# A nanobody against a charged, helical face of a response regulator

A tyrosine sits on a helix, flanked by a lysine and an arginine, so that one small patch offers both a flat aromatic ring and positive charge. That patch belongs to our target, a putative response regulator from Gammaproteobacteria, and our binder was a nanobody.

Target sequence: MRHINILVAEDQEDKSNAIVSVLRDKYPDVHFEYSVSYSGTAKKIKSQQFDIIILDMSMPNFDPKPGGKPSLKALAGKDIMTKMQYRKVSVPVIVVTQFDIFGRHSDAVSIDKLSVDLKKDFPEIFRGCVYYNTQSKSWEQELLKVTSEIING

Starting nanobody: QVQLQESGGGLVQAGGSLRLSCTTSGLTVSDYAVSWFRQAPGEEREFVGAIEPADDDTDYADSVKGRFTISRDNAKNTFYLQMNSLKTEDTAVYYCAAGESFFIYLEENAAYWGQGTQVTVSS

Folding the sequences together gives this model.
């Protein structure tokens, strides 16, 4: 029996655990793989096959090193999807993003505009954008909705 | 101040080999992606291949895959494009480019450019 394999590309452990908990509750037989940086994510996509990729837009360039400071890139998730598109890797991607802090500045981008832009730029891989918010559980329902559409469609 | 300088271009017969160098200064090579582009006369500049910072992951245009290899020497702050099995359609000015994106597939995502080096492949 073939397992559904999901890559969770997210550098924040509590957010990664929350995503996995939601998905495992509904899909107990799903296998999860993890990455915490752009480089680690790119390597896993190159070396393994996944049915779904859960992708944060912001991640460090490289895996953390002892004593080192991470170099965050706000567009690391977009760079991953650009690489996938160039390599013709058509694995469905769900973007899980948070705008609490950065989305409230002068050039805030709404989740709807981000979703439109990503669908325009990556029509064969982008499947939806989920707004992660620790003050609400609505993101859980959105995540399950997009995930079920990929698995059942 | 970031500077990129290509060298190693020249005239070579079809089927031959040539190695281009891109010497960098003012870059922390582990933080920047480097890509090679080329431009034939009257054509738009096109992507040839790229190498990730701090990692040896590479990517190549379909037209050069299997024939061209990108590598780097961090001690010399230099990136290389090894071109084998050259064809007349490989004739172009070759540019190295650097930027803050992890891979630079499109020229508009590059922040820094070299002046270019001419490669001419004769039949």
């Amino acid at each position: 029996m073939r397992h559904i394999n999901i890559l969770v590309a997210e550098d924040q452990e509590d957010k990664s655990n929350a995503i996995v908990s939601v998905l495992r509750d509904k899909y107990p037989d799903v296998h999860f793989e993890y990455s915490v940086s752009y480089s680690g994510t790119a390597k896993k996509i190159k070396s393994q096959q996944f049915d779904i990729i859960i992708l944060d837009m912001s991640m460090p360039n490289f895996d953390p090193k002892p004593g080192g400071k991470p170099s965050l890139k706000a567009l690391a998730g977009k760079d991953i999807m650009t690489k996938m598109q160039y390599r013709k890797v058509s694995v469905p991607v769900i973007v899980v993003t948070q705008f609490d802090i950065f989305g409230r500045h002068s050039d805030a981008v709404s989740i709807d505009k981000l979703s439109v832009d990503l669908k325009k730029d990556f029509p064969e891989i982008f499947r939806g954008c989920v707004y992660y918010n620790t003050q609400s559980k609505s993101w859980e329902q959105e995540l399950l909705k997009v995930t079920s559409e990929i698995i059942n469609g | 101040q970031v500077q990129l300088q290509e060298s190693g271009g020249g005239l070579v017969q079809a089927g031959g080999s040539l190695r281009l160098s891109c010497t960098t200064s003012g870059l922390t090579v582990s933080d920047y992606a480097v890509s090679w582009f080329r431009q034939a006369p009257g054509e738009e500049r096109e992507f040839v291949g790229a190498i990730e910072p701090a990692d040896d992951d590479t990517d190549y245009a379909d037209s050069v895959k299997g024939r061209f290899t990108i590598s780097r020497d961090n001690a010399k702050n230099t990136f290389y494009l090894q071109m084998n099995s050259l064809k007349t359609e490989d004739t172009a000015v070759y540019y190295c480019a650097a930027g803050e994106s992890f891979f630079i597939y499109l020229e508009e995502n590059a922040a820094y450019w070299g002046q270019g080096t001419q490669v001419t492949v004769s039949s």

Numbering runs sequentially along each chain, with no antibody scheme. Every structure was modelled, and every effect comes from a computed assessment of the interface, not from an experiment.

The target's tyrosine is Y86, and its flanking residues are K83 and R87. Nearby helical positions include Y38, K43, K46, D79 and T82, while F62 and K73 lie in loops. The nanobody started with an acidic CDR2 facing the positive charges and an aromatic CDR3 alongside. Each mutant was built from the best design so far, which we will call the reference, and compared with it. Edited residues always belong to the nanobody.

## 1. E52G, A54V and D59N

We began in CDR2. E52 hydrogen-bonded to target Y38 and formed a salt bridge with K83, A54 lay against target F62, and D59 rested on target Y86 while pairing with R87.

The result was a large predicted loss, with no reliable binding pose. Removing acids from a positive surface was a plausible cause, though the edits could not be separated.

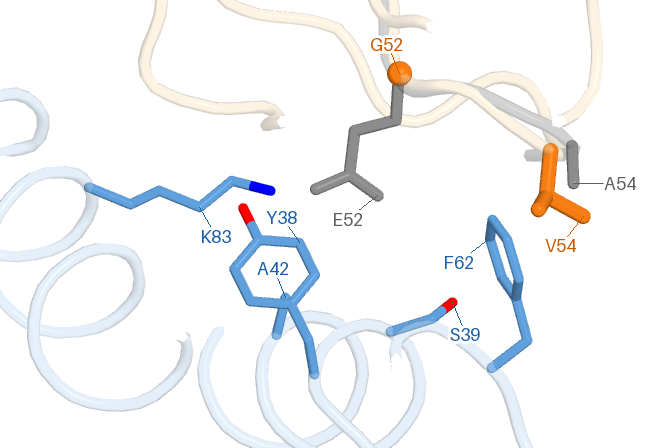
A54V and E52G overlaid on the earlier pose near target Y38, F62 and K83, with old side chains gray, new ones orange and target residues blue. Throughout, dashed lines are the polar contacts of just the one model drawn; the description keeps to bonds found in a majority of the models.

## 2. S30R, D57T and Y105W

S30, in CDR1, only grazed target F62. D57, in CDR2, formed salt bridges with target K46, K83 and R87, and Y105, in CDR3, packed against target T82 and Y86.

This mutant also gave a large predicted loss and no dependable pose. The bulkier tryptophan or the less negative charge may have been responsible.

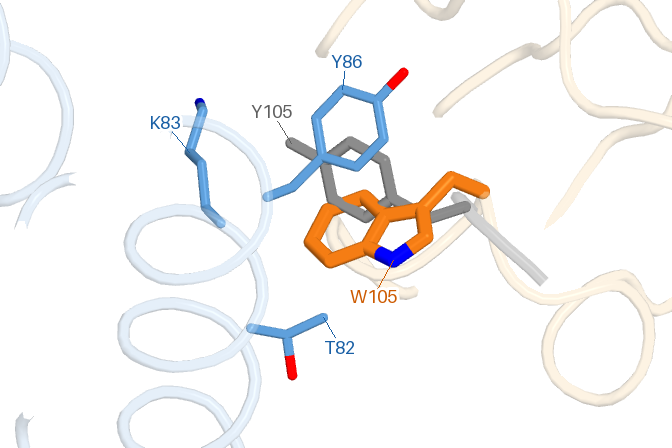
Y105W overlaid on the earlier pose beside target T82, K83 and Y86.

## 3. E52D, F102Q and F103L

Here the acid facing target Y38 and K83 was shortened, and two CDR3 rings were replaced. F102 had spread across target Y38, N61, K73, A76 and D79, and F103 had leaned on target K83.

Together they produced a predicted gain and became the reference. D52 kept the glutamate's partners, Q102 hydrogen-bonded to target K73, and L103 still packed on K83. The binder's A54 met target Y38, while its D55 lost a salt bridge to K43. Glutamine may have suited this polar edge better than a ring, but no edit was tested alone.

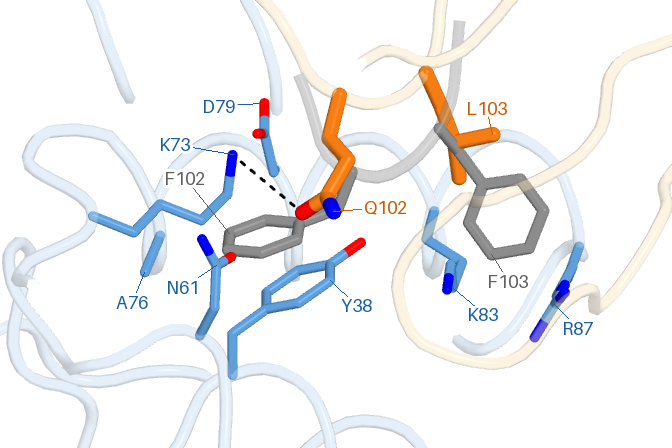
F102Q and F103L among target Y38, K73, D79 and K83.

## 4. A54Y

This edit put a large ring where a CDR2 alanine had touched target Y38.

The prediction was essentially unchanged, so alanine stayed. Y54 reached target N61 and K73 as well as Y38. There seemed to be room here, but little reward for filling it.

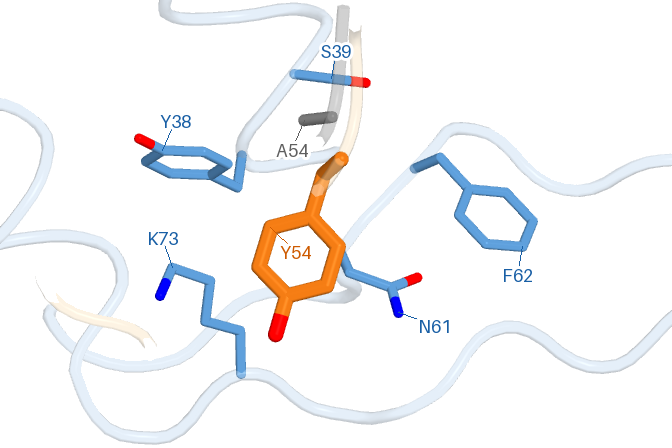
A54Y near target Y38, N61 and K73.

## 5. D52F, A54L and Y105Q

D52 linked target Y38 and K83, A54 also touched Y38, and Y105 covered target T82 and Y86.

A large predicted loss followed, and the model found no convincing pose. Phenylalanine could not reproduce the acid's polar bonds, and glutamine lacked the tyrosine's flat face. Either could have mattered.

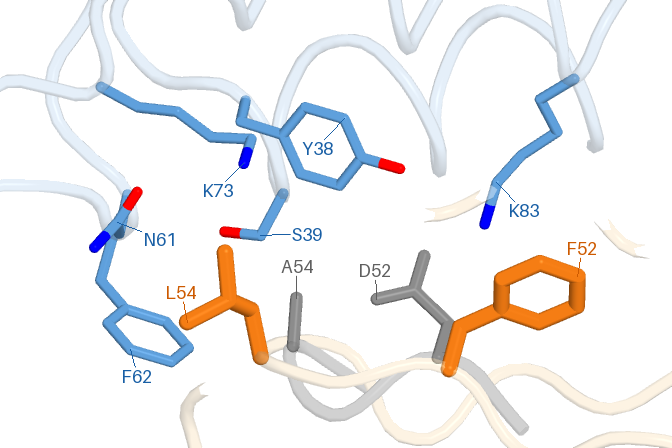
A54L and D52F near target Y38, F62 and K83.

## 6. S101D and L106K

Two charges entered CDR3. S101 had only brushed target D79, and L106 had no lasting contact with the target.

The pair brought a predicted gain and was carried forward. D101 packed against target L75, K106 grazed Q85, and the binder's L103 acquired a backbone hydrogen bond with target D79. The loop may have settled more favorably, although these modest contacts did not reveal which edit helped.

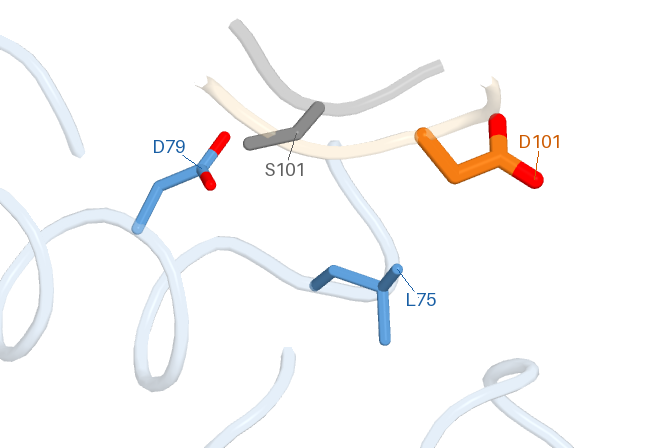
S101D beside target L75 and D79.

## 7. S30K

By now S30, in CDR1, made no consistent contact with the target.

Lysine caused no real predicted change and was not kept. It found no steady partner either, probably because the position lay outside the interface.

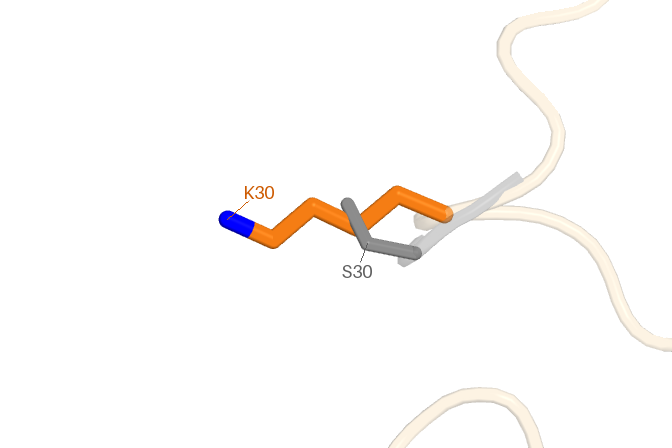
S30K, with no target residue close enough to be drawn.

## 8. D101Y, L103S and Y105F

All these edits fell in CDR3. D101 touched target L75, L103 lay against target D79 and K83, and Y105 sat on target T82 and Y86.

The predicted loss was large. F105 preserved the tyrosine's packing, but Y101 only skimmed target N61 and K73, and S103 scarcely reached K83. The binder's D57 gained packing on target K46 but lost its salt bridge to K83. Weaker contacts at 101 and 103 were thus the more visible suspects.

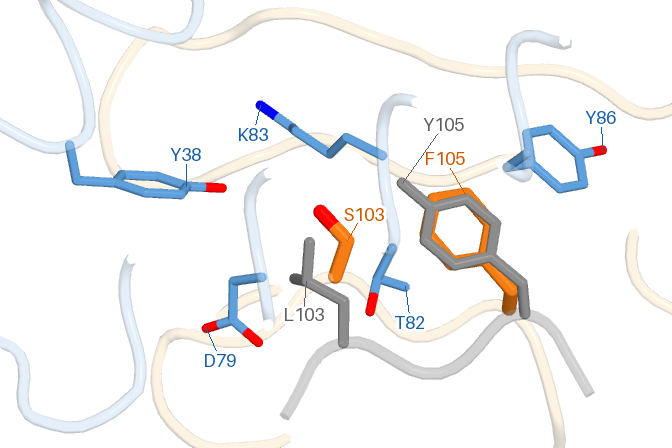
L103S and Y105F near target D79, T82, K83 and Y86.

## 9. D52Q and D57L

This mutant neutralized two CDR2 acids: D52, which engaged target Y38 and K83, and D57, which paired with target K46, K83 and R87.

No trustworthy pose emerged, and the predicted loss was large. Neither replacement could form a salt bridge, so K83 had probably lost too much of its charge pairing.

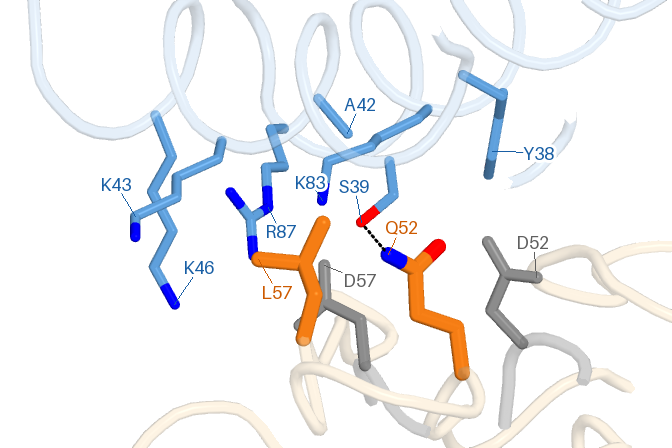
D57L and D52Q facing target Y38, K46, K83 and R87.

## 10. A54Y

The tyrosine edit returned, now with D101 and K106 in place. A54 still rested on target Y38.

Once more the prediction held about level, and the reference stood. Y54 contacted target Y38, N61, F62 and K73, and the binder's D101 gained a salt bridge to K73. A wider footprint did not by itself improve the design.

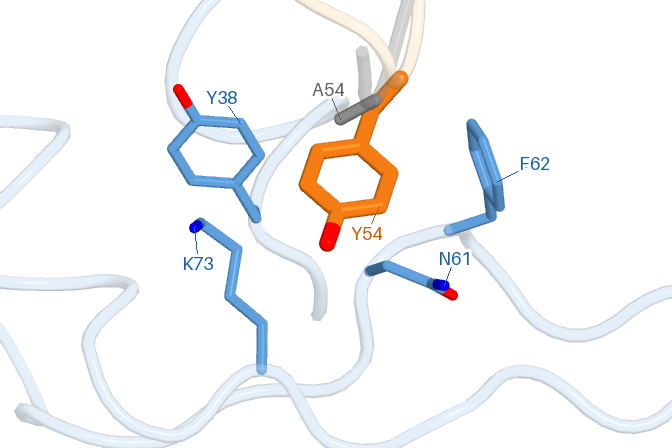
A54Y among target Y38, N61, F62 and K73.

## 11. Q102M and Y105M

Methionine replaced both Q102, by then only in light contact with target K78 and D79, and Y105, which packed on target T82 and Y86.

This led to a large predicted loss without a credible pose. Since Y105 had the firmer contacts, exchanging its rigid ring for a flexible chain was the likelier cause.

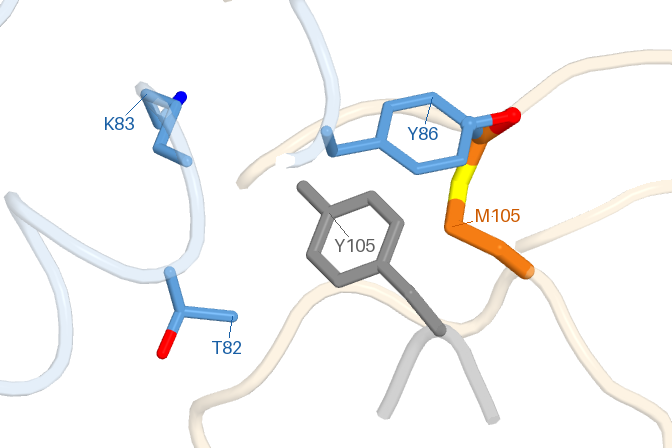
Y105M beside target T82, K83 and Y86.

## 12. D59V

D59, in CDR2, packed on target Y86 and R87 and formed a salt bridge with the arginine.

This single edit was enough for a large predicted loss. Valine still touched Y86, but the salt bridge disappeared, as did the backbone hydrogen bond between binder Y60 and target Y86. New contacts from binder D55, D57 and T58 did not compensate. The aspartate apparently both paired with R87 and helped hold the adjoining framework against the helix.

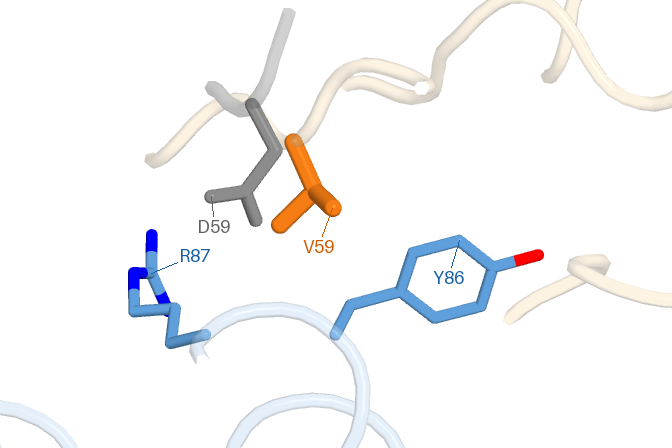
D59V next to target Y86 and R87.

## 13. A54L, D57E and Q102Y

Each side chain grew. A54 had touched target Y38, D57 had bridged to target K46, K83 and R87, and Q102 had grazed target K78 and D79.

Here too the model predicted a large loss. L54 and Y102 both found more packing, but E57 paired only with target K46, and binder L103 lost its backbone hydrogen bond with target D79. Binder D55 picked up target K83. The charges were unchanged, so the added bulk may have disturbed the fit.

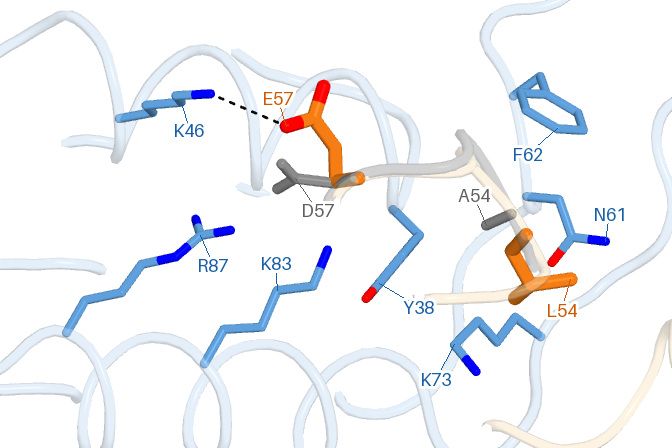
A54L and D57E near target Y38, K46, K83 and R87.

## 14. D59E, L103F and Y105I

D59 engaged target Y86 and R87, L103 packed on target D79 and K83 with a backbone hydrogen bond to D79, and Y105 spanned target T82 and Y86.

Conservative as they looked, the edits gave a large predicted loss. E59 kept the salt bridge but no longer packed on R87, F103 lost hold of D79, and I105 lost T82. Several small mismatches in shape may have added up.

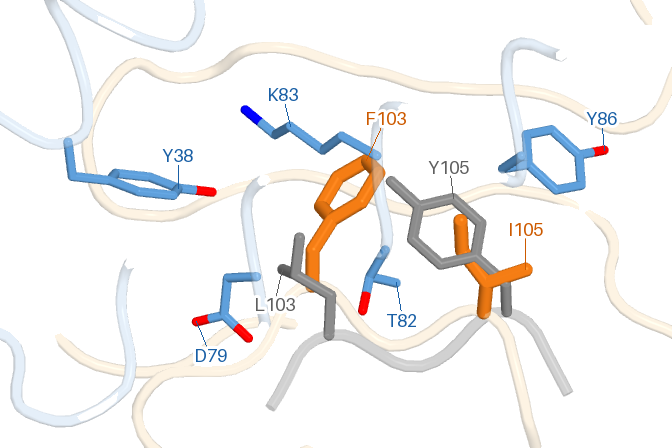
L103F and Y105I near target D79, T82, K83 and Y86.

## 15. D57K, D59E and L103A

These edits reversed the charge facing target K46, K83 and R87, lengthened the acid beside target Y86 and R87, and trimmed the leucine on target D79 and K83.

The outcome was a large predicted loss, with no well-defined pose. A lysine among positive residues would be expected to be repelled, although the other edits may have contributed.

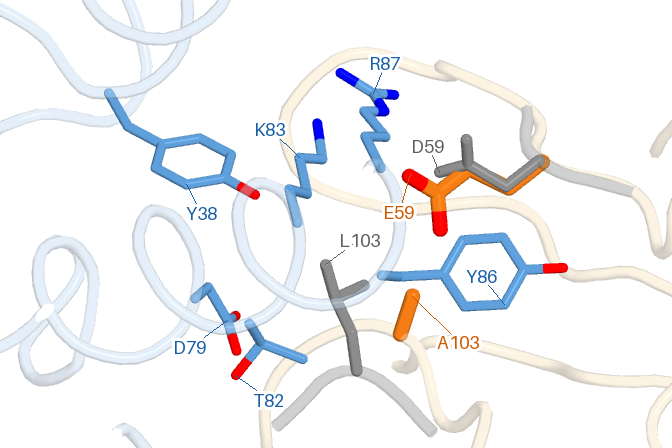
L103A and D59E overlaid on the earlier pose near target D79, K83, Y86 and R87.

## 16. D57G

This edit removed the side chain that formed salt bridges with target K46, K83 and R87.

It yielded a predicted gain and became the reference. G57 hardly touched the target, but the pose shifted. Binder D31 met target F62, and binder A54 gained packing and a backbone hydrogen bond with target S39. Binder L103 let go of target D79, and binder D52 stopped packing on K83 while keeping its salt bridge.

Glycine's small size and flexibility probably let CDR2 reseat itself. The earlier losses involving position 57 all came with other edits, so they had never shown that its acid was essential.

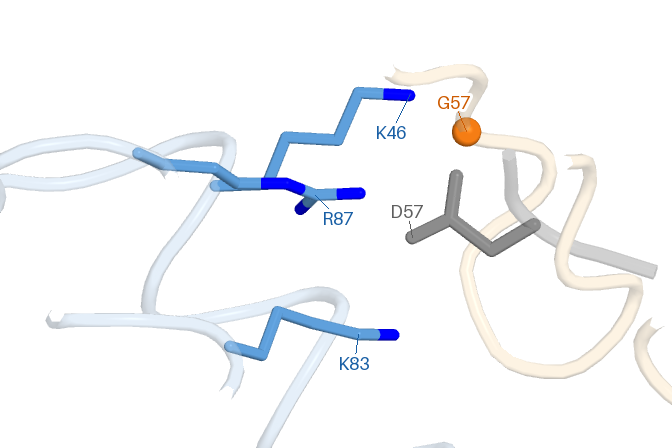
D57G beside target K46, K83 and R87.

## 17. A54Q, G57I and D59S

A54 now sat against target Y38 and S39, G57 lightly touched target K46 and R87, and D59 still held target Y86 and R87.

The combination caused a large predicted loss and left no reliable pose. Giving up the acid at 59 echoed D59V, and the larger residues at 54 and 57 may also have crowded the reseated loop.

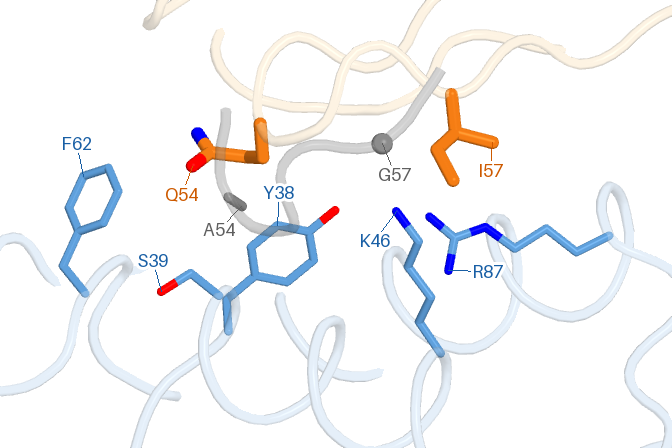
A54Q and G57I near target Y38, S39, K46 and R87.

## What the target wanted

The best design was mutant 16, carrying E52D, D57G, S101D, F102Q, F103L and L106K. It showed a large predicted gain over the start, with a confidently modelled interface.

Final nanobody: QVQLQESGGGLVQAGGSLRLSCTTSGLTVSDYAVSWFRQAPGEEREFVGAIDPADDGTDYADSVKGRFTISRDNAKNTFYLQMNSLKTEDTAVYYCAAGEDQLIYKEENAAYWGQGTQVTVSS

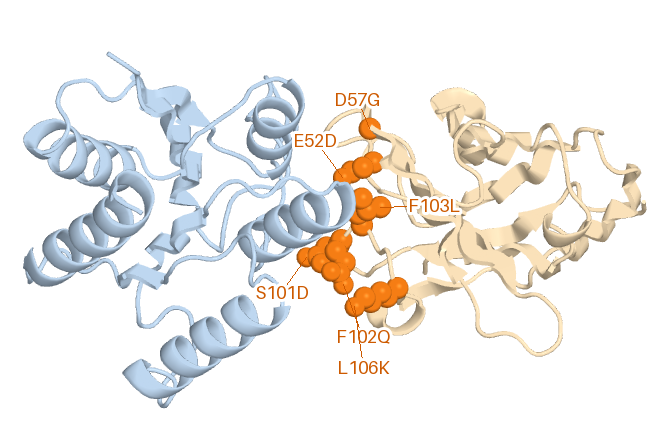
The final complex, with the target pale blue, the binder pale orange and side chains that differ from the start shown as orange spheres.

The predictions favored short CDR2 acids against the target's positive charges. Binder D59, the position best supported by a single edit, paired with target R87. Binder D52 joined target Y38 and K83. Binder D55 reached target K83 and R87 once glycine occupied position 57, while D55 and D56 made backbone hydrogen bonds with target K46.

Around target Y86, the models favored aromatic company from binder F47 and Y105, along with a backbone hydrogen bond from binder Y60. Every mutant that replaced Y105 fared much worse, though always with other edits. At the edge of the site, binder D101 made a backbone hydrogen bond with target K73, and alanine at binder position 54 sufficed against target Y38 and S39.

The predictions argued against neutralizing binder position 59 and, less directly, against neutralizing 52, placing bulk or positive charge at 57, or shrinking L103. Extra contact alone earned little, whereas a flexible CDR2 with well-placed acids was what they favored.